The target is an anti-sigma factor antagonist from Mesoaciditogaceae.

Target sequence: MEIRKNGNDSLAILKGELDAYQSIDFKKRMIEEAINATNKRILVDMTNLSYIDSAGLGALVSLLKRANEGSKEIRFFGMRNNVKKIFELTKLNMIFKIFDTYEEASA

Starting nanobody binder, numbered sequentially along the chain: QVQLQESGGGLVQPGGSLRLSCAASGSTISDQILGWYRQAPGKQREPVAISYPGGPTAYAEPVKGRFTISRDNAQNKVYLQMNSLKPEDTAVYYCWLFDLSTGKSSWGQGTQVTVSS

Predicted starting complex, target first:
């Protein structure tokens, strides 16, 4: 995972899988490098995320709660169809701001 | 095997309030996605309110501001507080659990809510 900063945005670039093993580091780094940053908006690039399991979903839900507590907006983009289906099944699409592209998410 | 049992349904006048309860057994609810769905006659079952681990909630637009989902992890129960009820809320209400560890859904048997004068 790479985190970049540009203006008022923190951009987190996910790769590979978000499972039980990766979720611990993901949460820690997102809190330290994005939630605790001065930037007001967090963009999460899911273009290269190939897999997410229930532990990964729990990590994203925990991140949303932390962002809301810190008055940060969080937006997601680039989800592959397999990840989109999991979000629809669990109804996370009802609470997450999801976009197709970086341009739409950053507008 | 997760089992869910709803209670608290009944007949209520428009503008009234009702609280639904769902008792879970066979699994603890603390790390699970829990929710309430409803099904009106001749319609498909639809989500009403969902509680995610760690506190986030989601509500269907027609119930937003009127319904509140909550959970009691110690008693292994989830609740739906329904205020300002309307005839359009008449339905069978189902408790739903999505097991994050297995990826499987479990459903209760349903409880009838009827909002009528």
């Amino acid at each position: 995972m790479e985190i970049r900063k540009n203006g008022n945005d923190s951009l987190a670039i996910l790769k590979g899988e978000l499972d039980a093993y990766q979720s611990i580091d993901f949460k820690k780094r997102m809190i330290e490098e994005a939630i605790n940053a001065t930037n007001k908006r967090i963009l999460v690039d899911m273009t290269n995320l190939s897999y997410i399991d229930s532990a990964g979903l729990g990590a994203l839900v925990s991140l949303l709660k932390r962002a809301n507590e810190g008055s940060k907006e969080i937006r997601f983009f680039g989800m592959r169809n397999n990840v989109k289906k999991i979000f629809e099944l669990t109804k996370l699409n009802m609470i997450f701001k999801i976009f197709d592209t970086y341009e739409e998410a950053s507008a | 095997q997760v089992q869910l049992q709803e209670s608290g349904g009944g007949l209520v006048q428009p503008g009234g309030s009702l609280r639904l309860s769902c008792a879970a057994s066979g699994s603890t609810i603390s790390d699970q996605i829990l929710g309430w769905y409803r099904q009106a006659p001749g319609k498909q079952r639809e989500p009403v309110a969902i509680s995610y681990p760690g506190g986030p909630t989601a509500y269907a637009e027609p119930v937003k501001g009127r319904f509140t989902i909550s959970r009691d992890n110690a008693q292994n129960k989830v609740y739906l507080q329904m205020n300002s009820l309307k005839p359009e809320d008449t339905a069978v209400y189902y408790c739903w659990l999505f097991d994050l560890s297995t990826g499987k859904s479990s459903w209760g048997q349903g409880t009838q809510v009827t909002v009528s004068s």

All structures and binding changes described here are computational predictions, not experimental observations.

## Mutant 1: S101E

The binder's Ser101, in CDR3, only grazes target Ser54. With S101E, predicted target engagement is comparable to that of the parent, the best design so far. Glu101 hydrogen-bonds to Ser54 through backbone, which probably asks little of its side chain. The substitution is not kept.

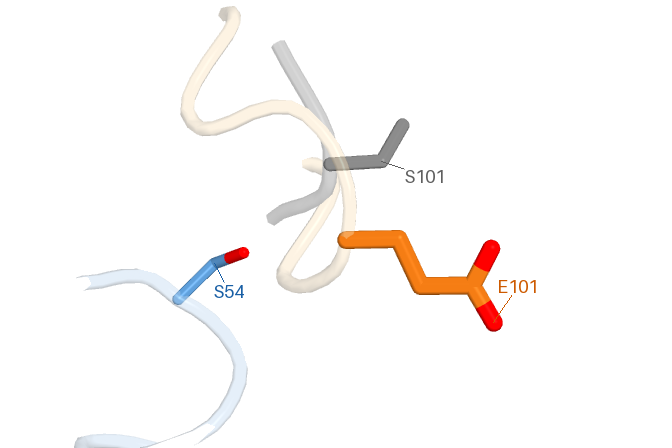
S101E beside target Ser54, with the old side chain in gray, the new one in orange and target residues in blue. The close-ups each come from a single predicted structure, whose polar contacts are dashed; the discussion ignores those that don't recur across predictions.

## Mutant 2: G55W

Gly55, in the binder's CDR2, has no consistent contact with the target. If the binder acquires G55W, the complex is predicted to be far less stable. No reliable binding pose emerges. The loop may need glycine's flexibility, or lack room for an indole ring. Gly55 stays.

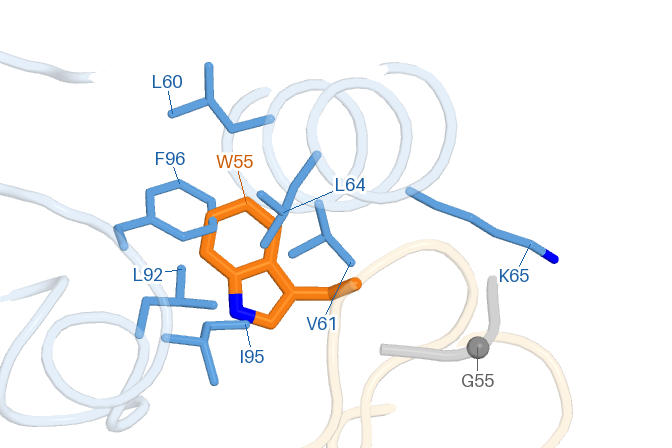
G55W laid onto the parent's pose, with target Leu60, Val61, Leu64, Lys65, Leu92, Ile95 and Phe96.

## Mutant 3: G54I

The binder's Gly54, also in CDR2, makes a backbone hydrogen bond to target Lys65. G54I yields a binder predicted to be looser than the parent. Its placement on the target is uncertain. Isoleucine branches at the beta carbon, next to the main chain, and may strain the loop. It is discarded.

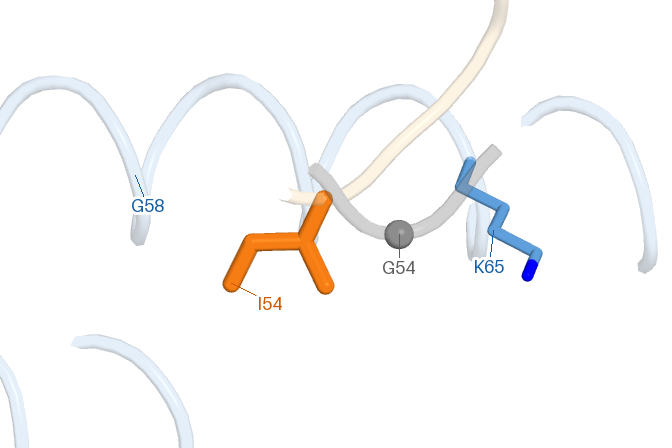
G54I with target Gly58 and Lys65.

## Mutant 4: Y52N

Tyr52, in the binder's CDR2, lies against target Val61, Leu92 and Ile95 and hydrogen-bonds to the backbone of Thr90, Lys91 and Leu92. Set against the parent, Y52N is far inferior in predicted binding. It has no dependable pose. Asparagine is probably too short and polar to both cover the hydrophobic patch and reach that backbone. Tyr52 stays.

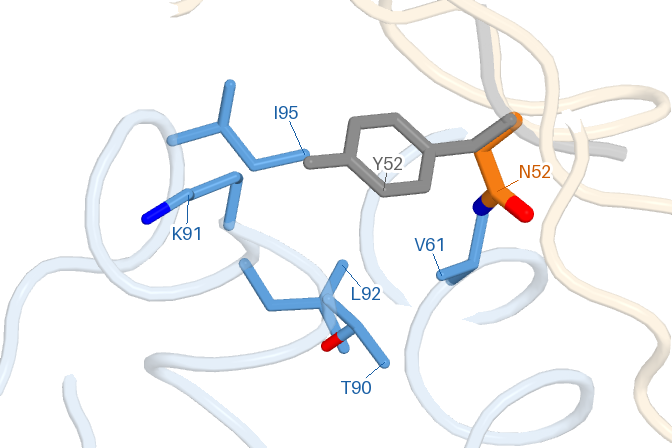
Y52N laid onto the parent's pose, with target Val61, Thr90, Lys91, Leu92 and Ile95.

## Mutant 5: F98T

The binder's Phe98, in CDR3, rests on target Thr90. Predicted affinity after F98T stands far below the parent's. The complex cannot be modelled with confidence, but a small, polar threonine would plausibly leave a gap where the ring sat. The substitution is dropped.

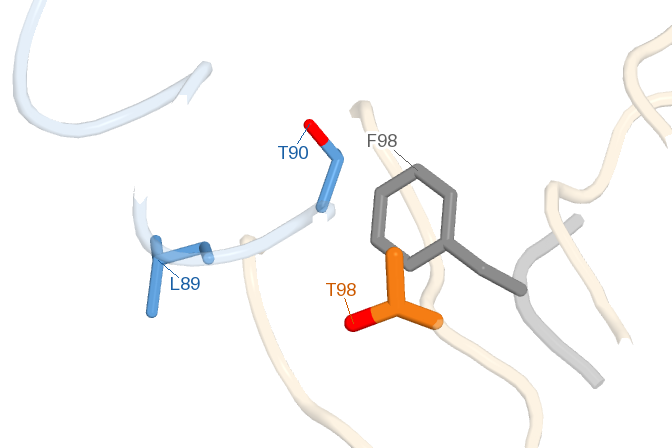
F98T with target Leu89 and Thr90.

## Mutant 6: Y59I

Tyr59, in the binder's CDR2, brushes target Met94. Y59I leaves computed target engagement about where it was. Ile59 is just as marginal a contact, and although the binder's framework Pro47 now meets Met94, this brings no evident benefit. The parent is unchanged.

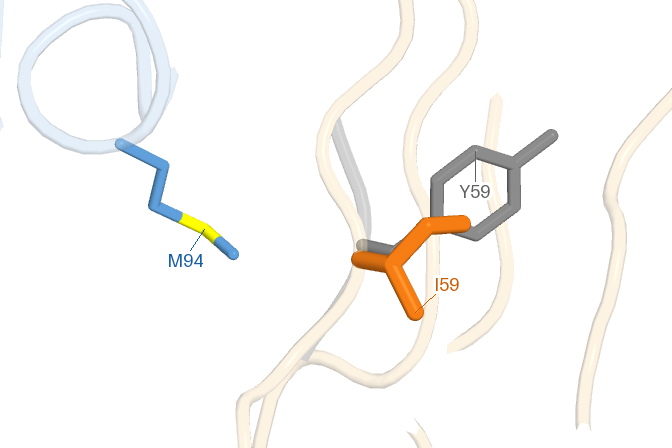
Y59I with target Met94.

## Mutant 7: W96S

The binder's Trp96, in CDR3, sits against target Thr90. With W96S, the complex is expected to be less stable. No pose is well supported. Serine removes a broad aromatic surface that probably covers Thr90 and may also brace the binder's neighboring Phe98. Trp96 is retained.

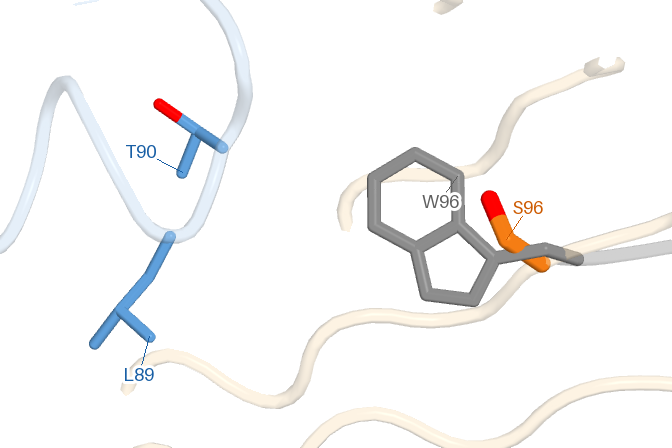
W96S with target Leu89 and Thr90.

## Mutant 8: G54Q

The parent still has Gly54, with its backbone hydrogen bond to target Lys65. G54Q yields a binder predicted to be roughly equivalent. Gln54 only skims target Ser62 and Lys65. Glycine is therefore not essential, and glutamine may fit where isoleucine does not because it lacks a beta branch. It is not adopted.

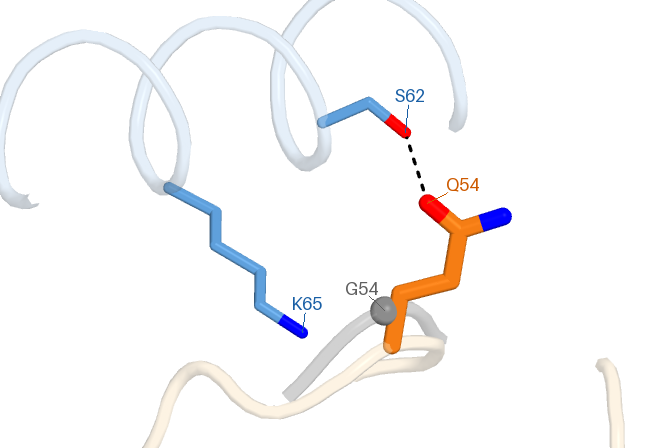
G54Q with target Ser62 and Lys65.

## Mutant 9: P56L

Pro56, in the binder's CDR2, contacts target Val61. Compared with the parent, P56L is superior in predicted binding. Leu56 keeps Val61 and also reaches target Leu64, Lys65 and Ile95. The longer side chain likely buries hydrophobic helix surface that proline's compact ring leaves open. This mutant becomes the parent.

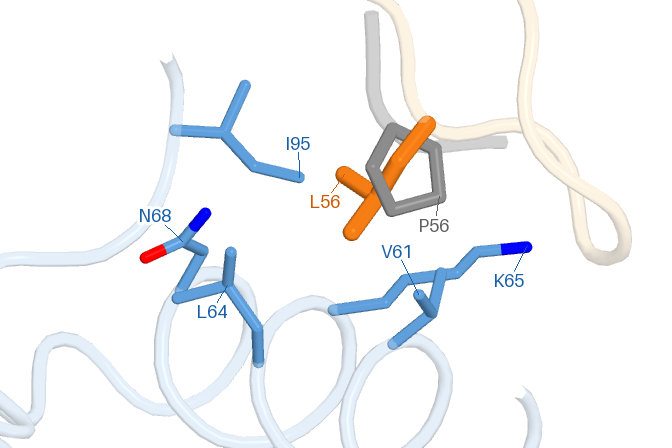
P56L with target Val61, Leu64, Lys65, Asn68 and Ile95.

## Mutant 10: Y59N

In the new parent, Tyr59 still makes only glancing contact with target Met94. Computed affinity after Y59N is about level with the parent's. Asn59 is equally peripheral. Aromatic, aliphatic and polar residues all fare alike, suggesting that this position contributes little. Tyr59 stays.

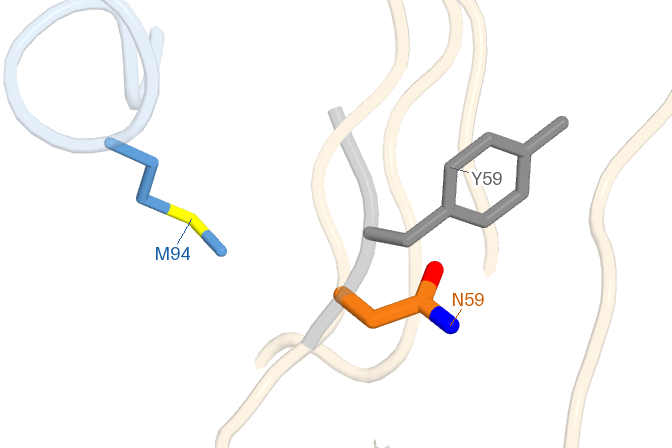
Y59N with target Met94.

## Mutant 11: A58W

The binder's Ala58, in CDR2, lies against target Met94. Under A58W, modelled target engagement remains comparable to the parent's. Trp58 keeps Met94 and extends to target Ile95, and the contacts do not explain why this added reach gains nothing. Ala58 is retained.

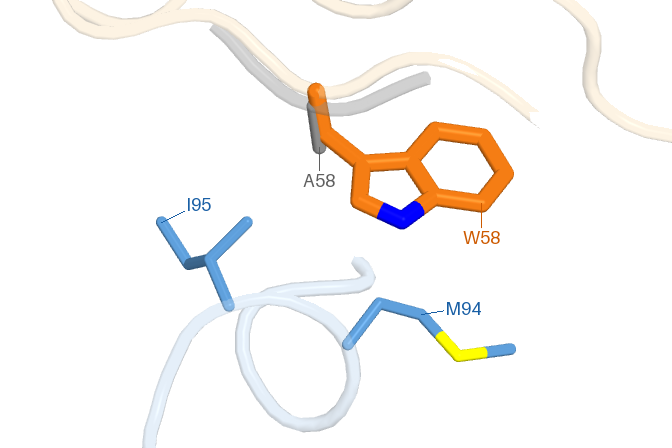
A58W with target Met94 and Ile95.

## Mutant 12: L100H

Leu100, in the binder's CDR3, nestles against target Ser54 and Leu57. Once the binder carries L100H, the predicted complex is less stable. His100 stays against Ser54 and hydrogen-bonds to it, but loses Leu57. The polar contact apparently does not repay the lost hydrophobic one, and the substitution is discarded.

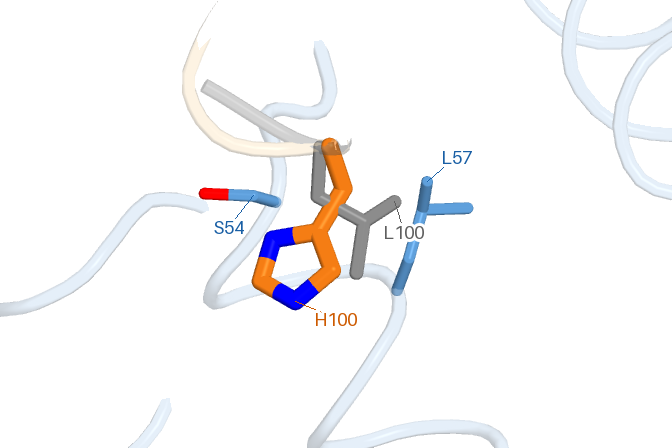
L100H with target Ser54 and Leu57.

## Mutant 13: Y52R

The binder's Tyr52 still spans target Val61, Leu92 and Ile95 while hydrogen-bonding to the backbone from Thr90 to Leu92. Y52R yields a far looser binder in the prediction, with no trustworthy pose. Arginine has length and hydrogen-bond donors, but would bring a charge into a hydrophobic patch. Together with Y52N, this suggests that the site favors tyrosine's pairing of ring and hydroxyl. Tyr52 stays.

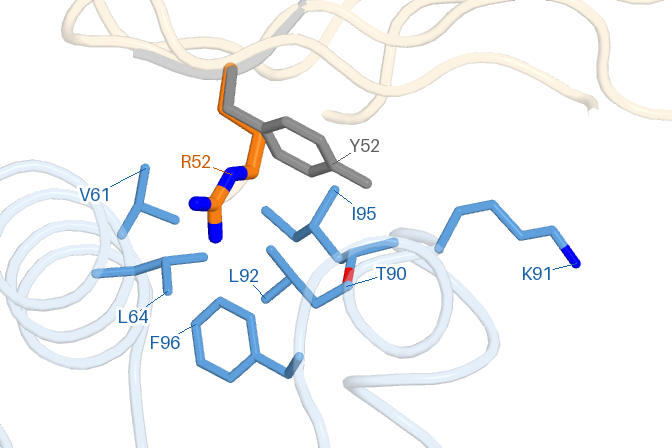
Y52R laid onto the parent's pose, with target Val61, Leu64, Thr90, Lys91, Leu92, Ile95 and Phe96.

## Mutant 14: G54L

The binder's Gly54 offers target Lys65 only a backbone hydrogen bond. Set against the parent, G54L shows superior predicted binding. Leu54 preserves that bond and lays its side chain along target Ser62 and Lys65. Nearby, the binder's Leu56 loses contact with Lys65, while Tyr52 gives up its hydrogen bond to the target's Thr90 backbone and settles against Lys91.

Leucine may suit the site because it is more hydrophobic than glutamine and branches farther out than isoleucine, though both of those were tried before P56L. The parent is now P56L/G54L.

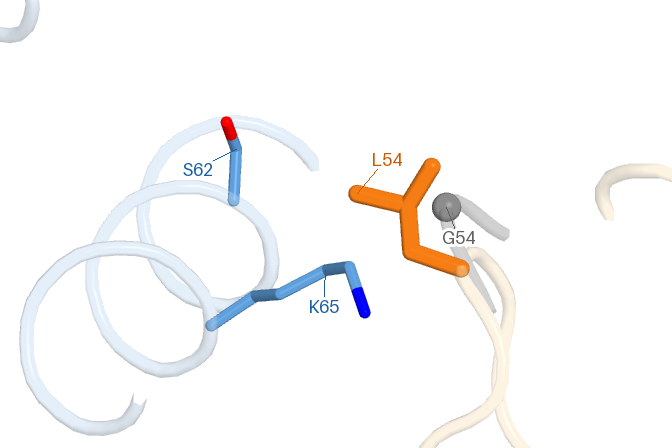
G54L with target Ser62 and Lys65.

## Mutant 15: F98L

In this parent, the binder's Phe98 covers target Leu89 and Thr90. Predicted affinity after F98L falls below the parent's. Leu98 holds Thr90 but not Leu89. The binder's Trp96 also loses Thr90, and its Tyr37 and Ile50 lose target Lys91. As with threonine, a smaller residue seems unable to replace the ring, which may help seat its neighbors. Phe98 is retained.

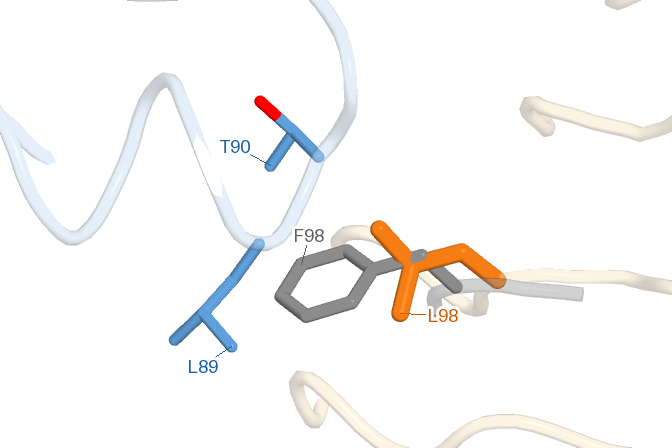
F98L with target Leu89 and Thr90.

## Mutant 16: G103M

Gly103, in the binder's CDR3, makes no lasting contact with the target. G103M improves predicted target engagement relative to the parent. Met103 reaches target Ile86, while the binder's Ile50 loses contact with target Lys91. The flexible, nonpolar side chain probably extends the interface onto a hydrophobic spot that glycine cannot cover. The substitution is kept.

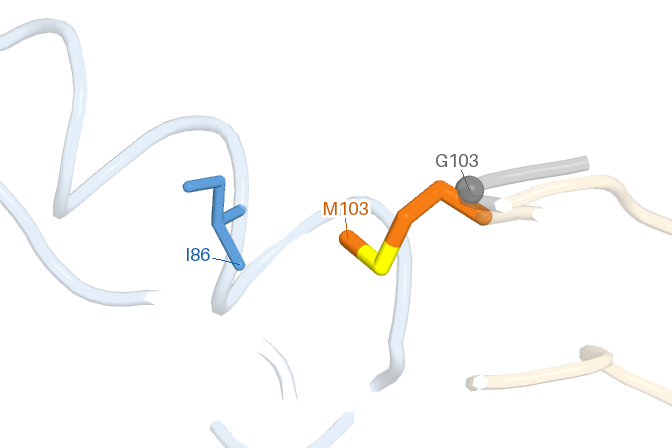
G103M with target Ile86.

## What the target asks of a binder

The best design overall is G54L/P56L/G103M. Its predicted binding is far better than the starting design's, and its interface is modelled with confidence.

Final sequence: QVQLQESGGGLVQPGGSLRLSCAASGSTISDQILGWYRQAPGKQREPVAISYPLGLTAYAEPVKGRFTISRDNAQNKVYLQMNSLKPEDTAVYYCWLFDLSTMKSSWGQGTQVTVSS

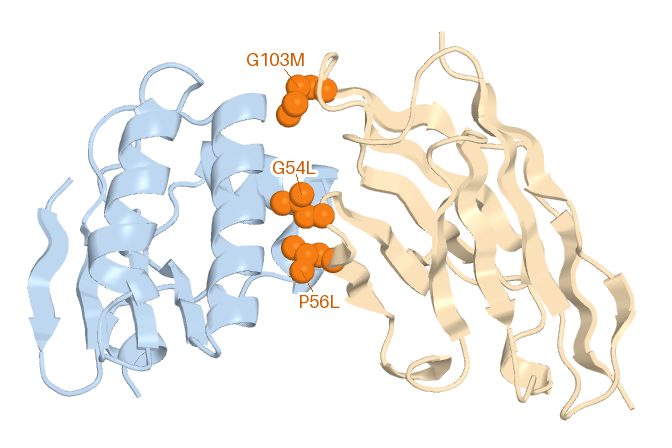
The whole final complex, with the target in pale blue, the binder in pale orange and the side chains that differ from the start as orange spheres.

The predictions favor a largely hydrophobic interface built around the binder's aromatic residues. Tyr52 supplies a ring for target Lys91, Leu92 and Ile95, and a hydrogen bond to the Lys91 backbone. Phe98 covers target Leu89 and Thr90, while Trp96 covers Thr90 and Lys91. The binder's Ile33 adds contact with target Thr90 and Leu92, and its Pro47 and Ala58 meet target Met94.

Around this core, the predictions favor nonpolar side chains with some reach: Leu54 against target Ser62 and Lys65, Leu56 against target Leu64, Lys65 and Ile95, and Met103 against target Ile86. Leucine is also preferred over histidine at binder position 100, although it is not among the final model's main contacts. The substitutions tried at binder positions 58, 59 and 101 make little difference.

In the binder, the predictions argue against shrinking the aromatics at 52, 96 and 98, putting arginine at 52, placing beta-branched isoleucine at 54, or replacing Gly55 with something as bulky as tryptophan.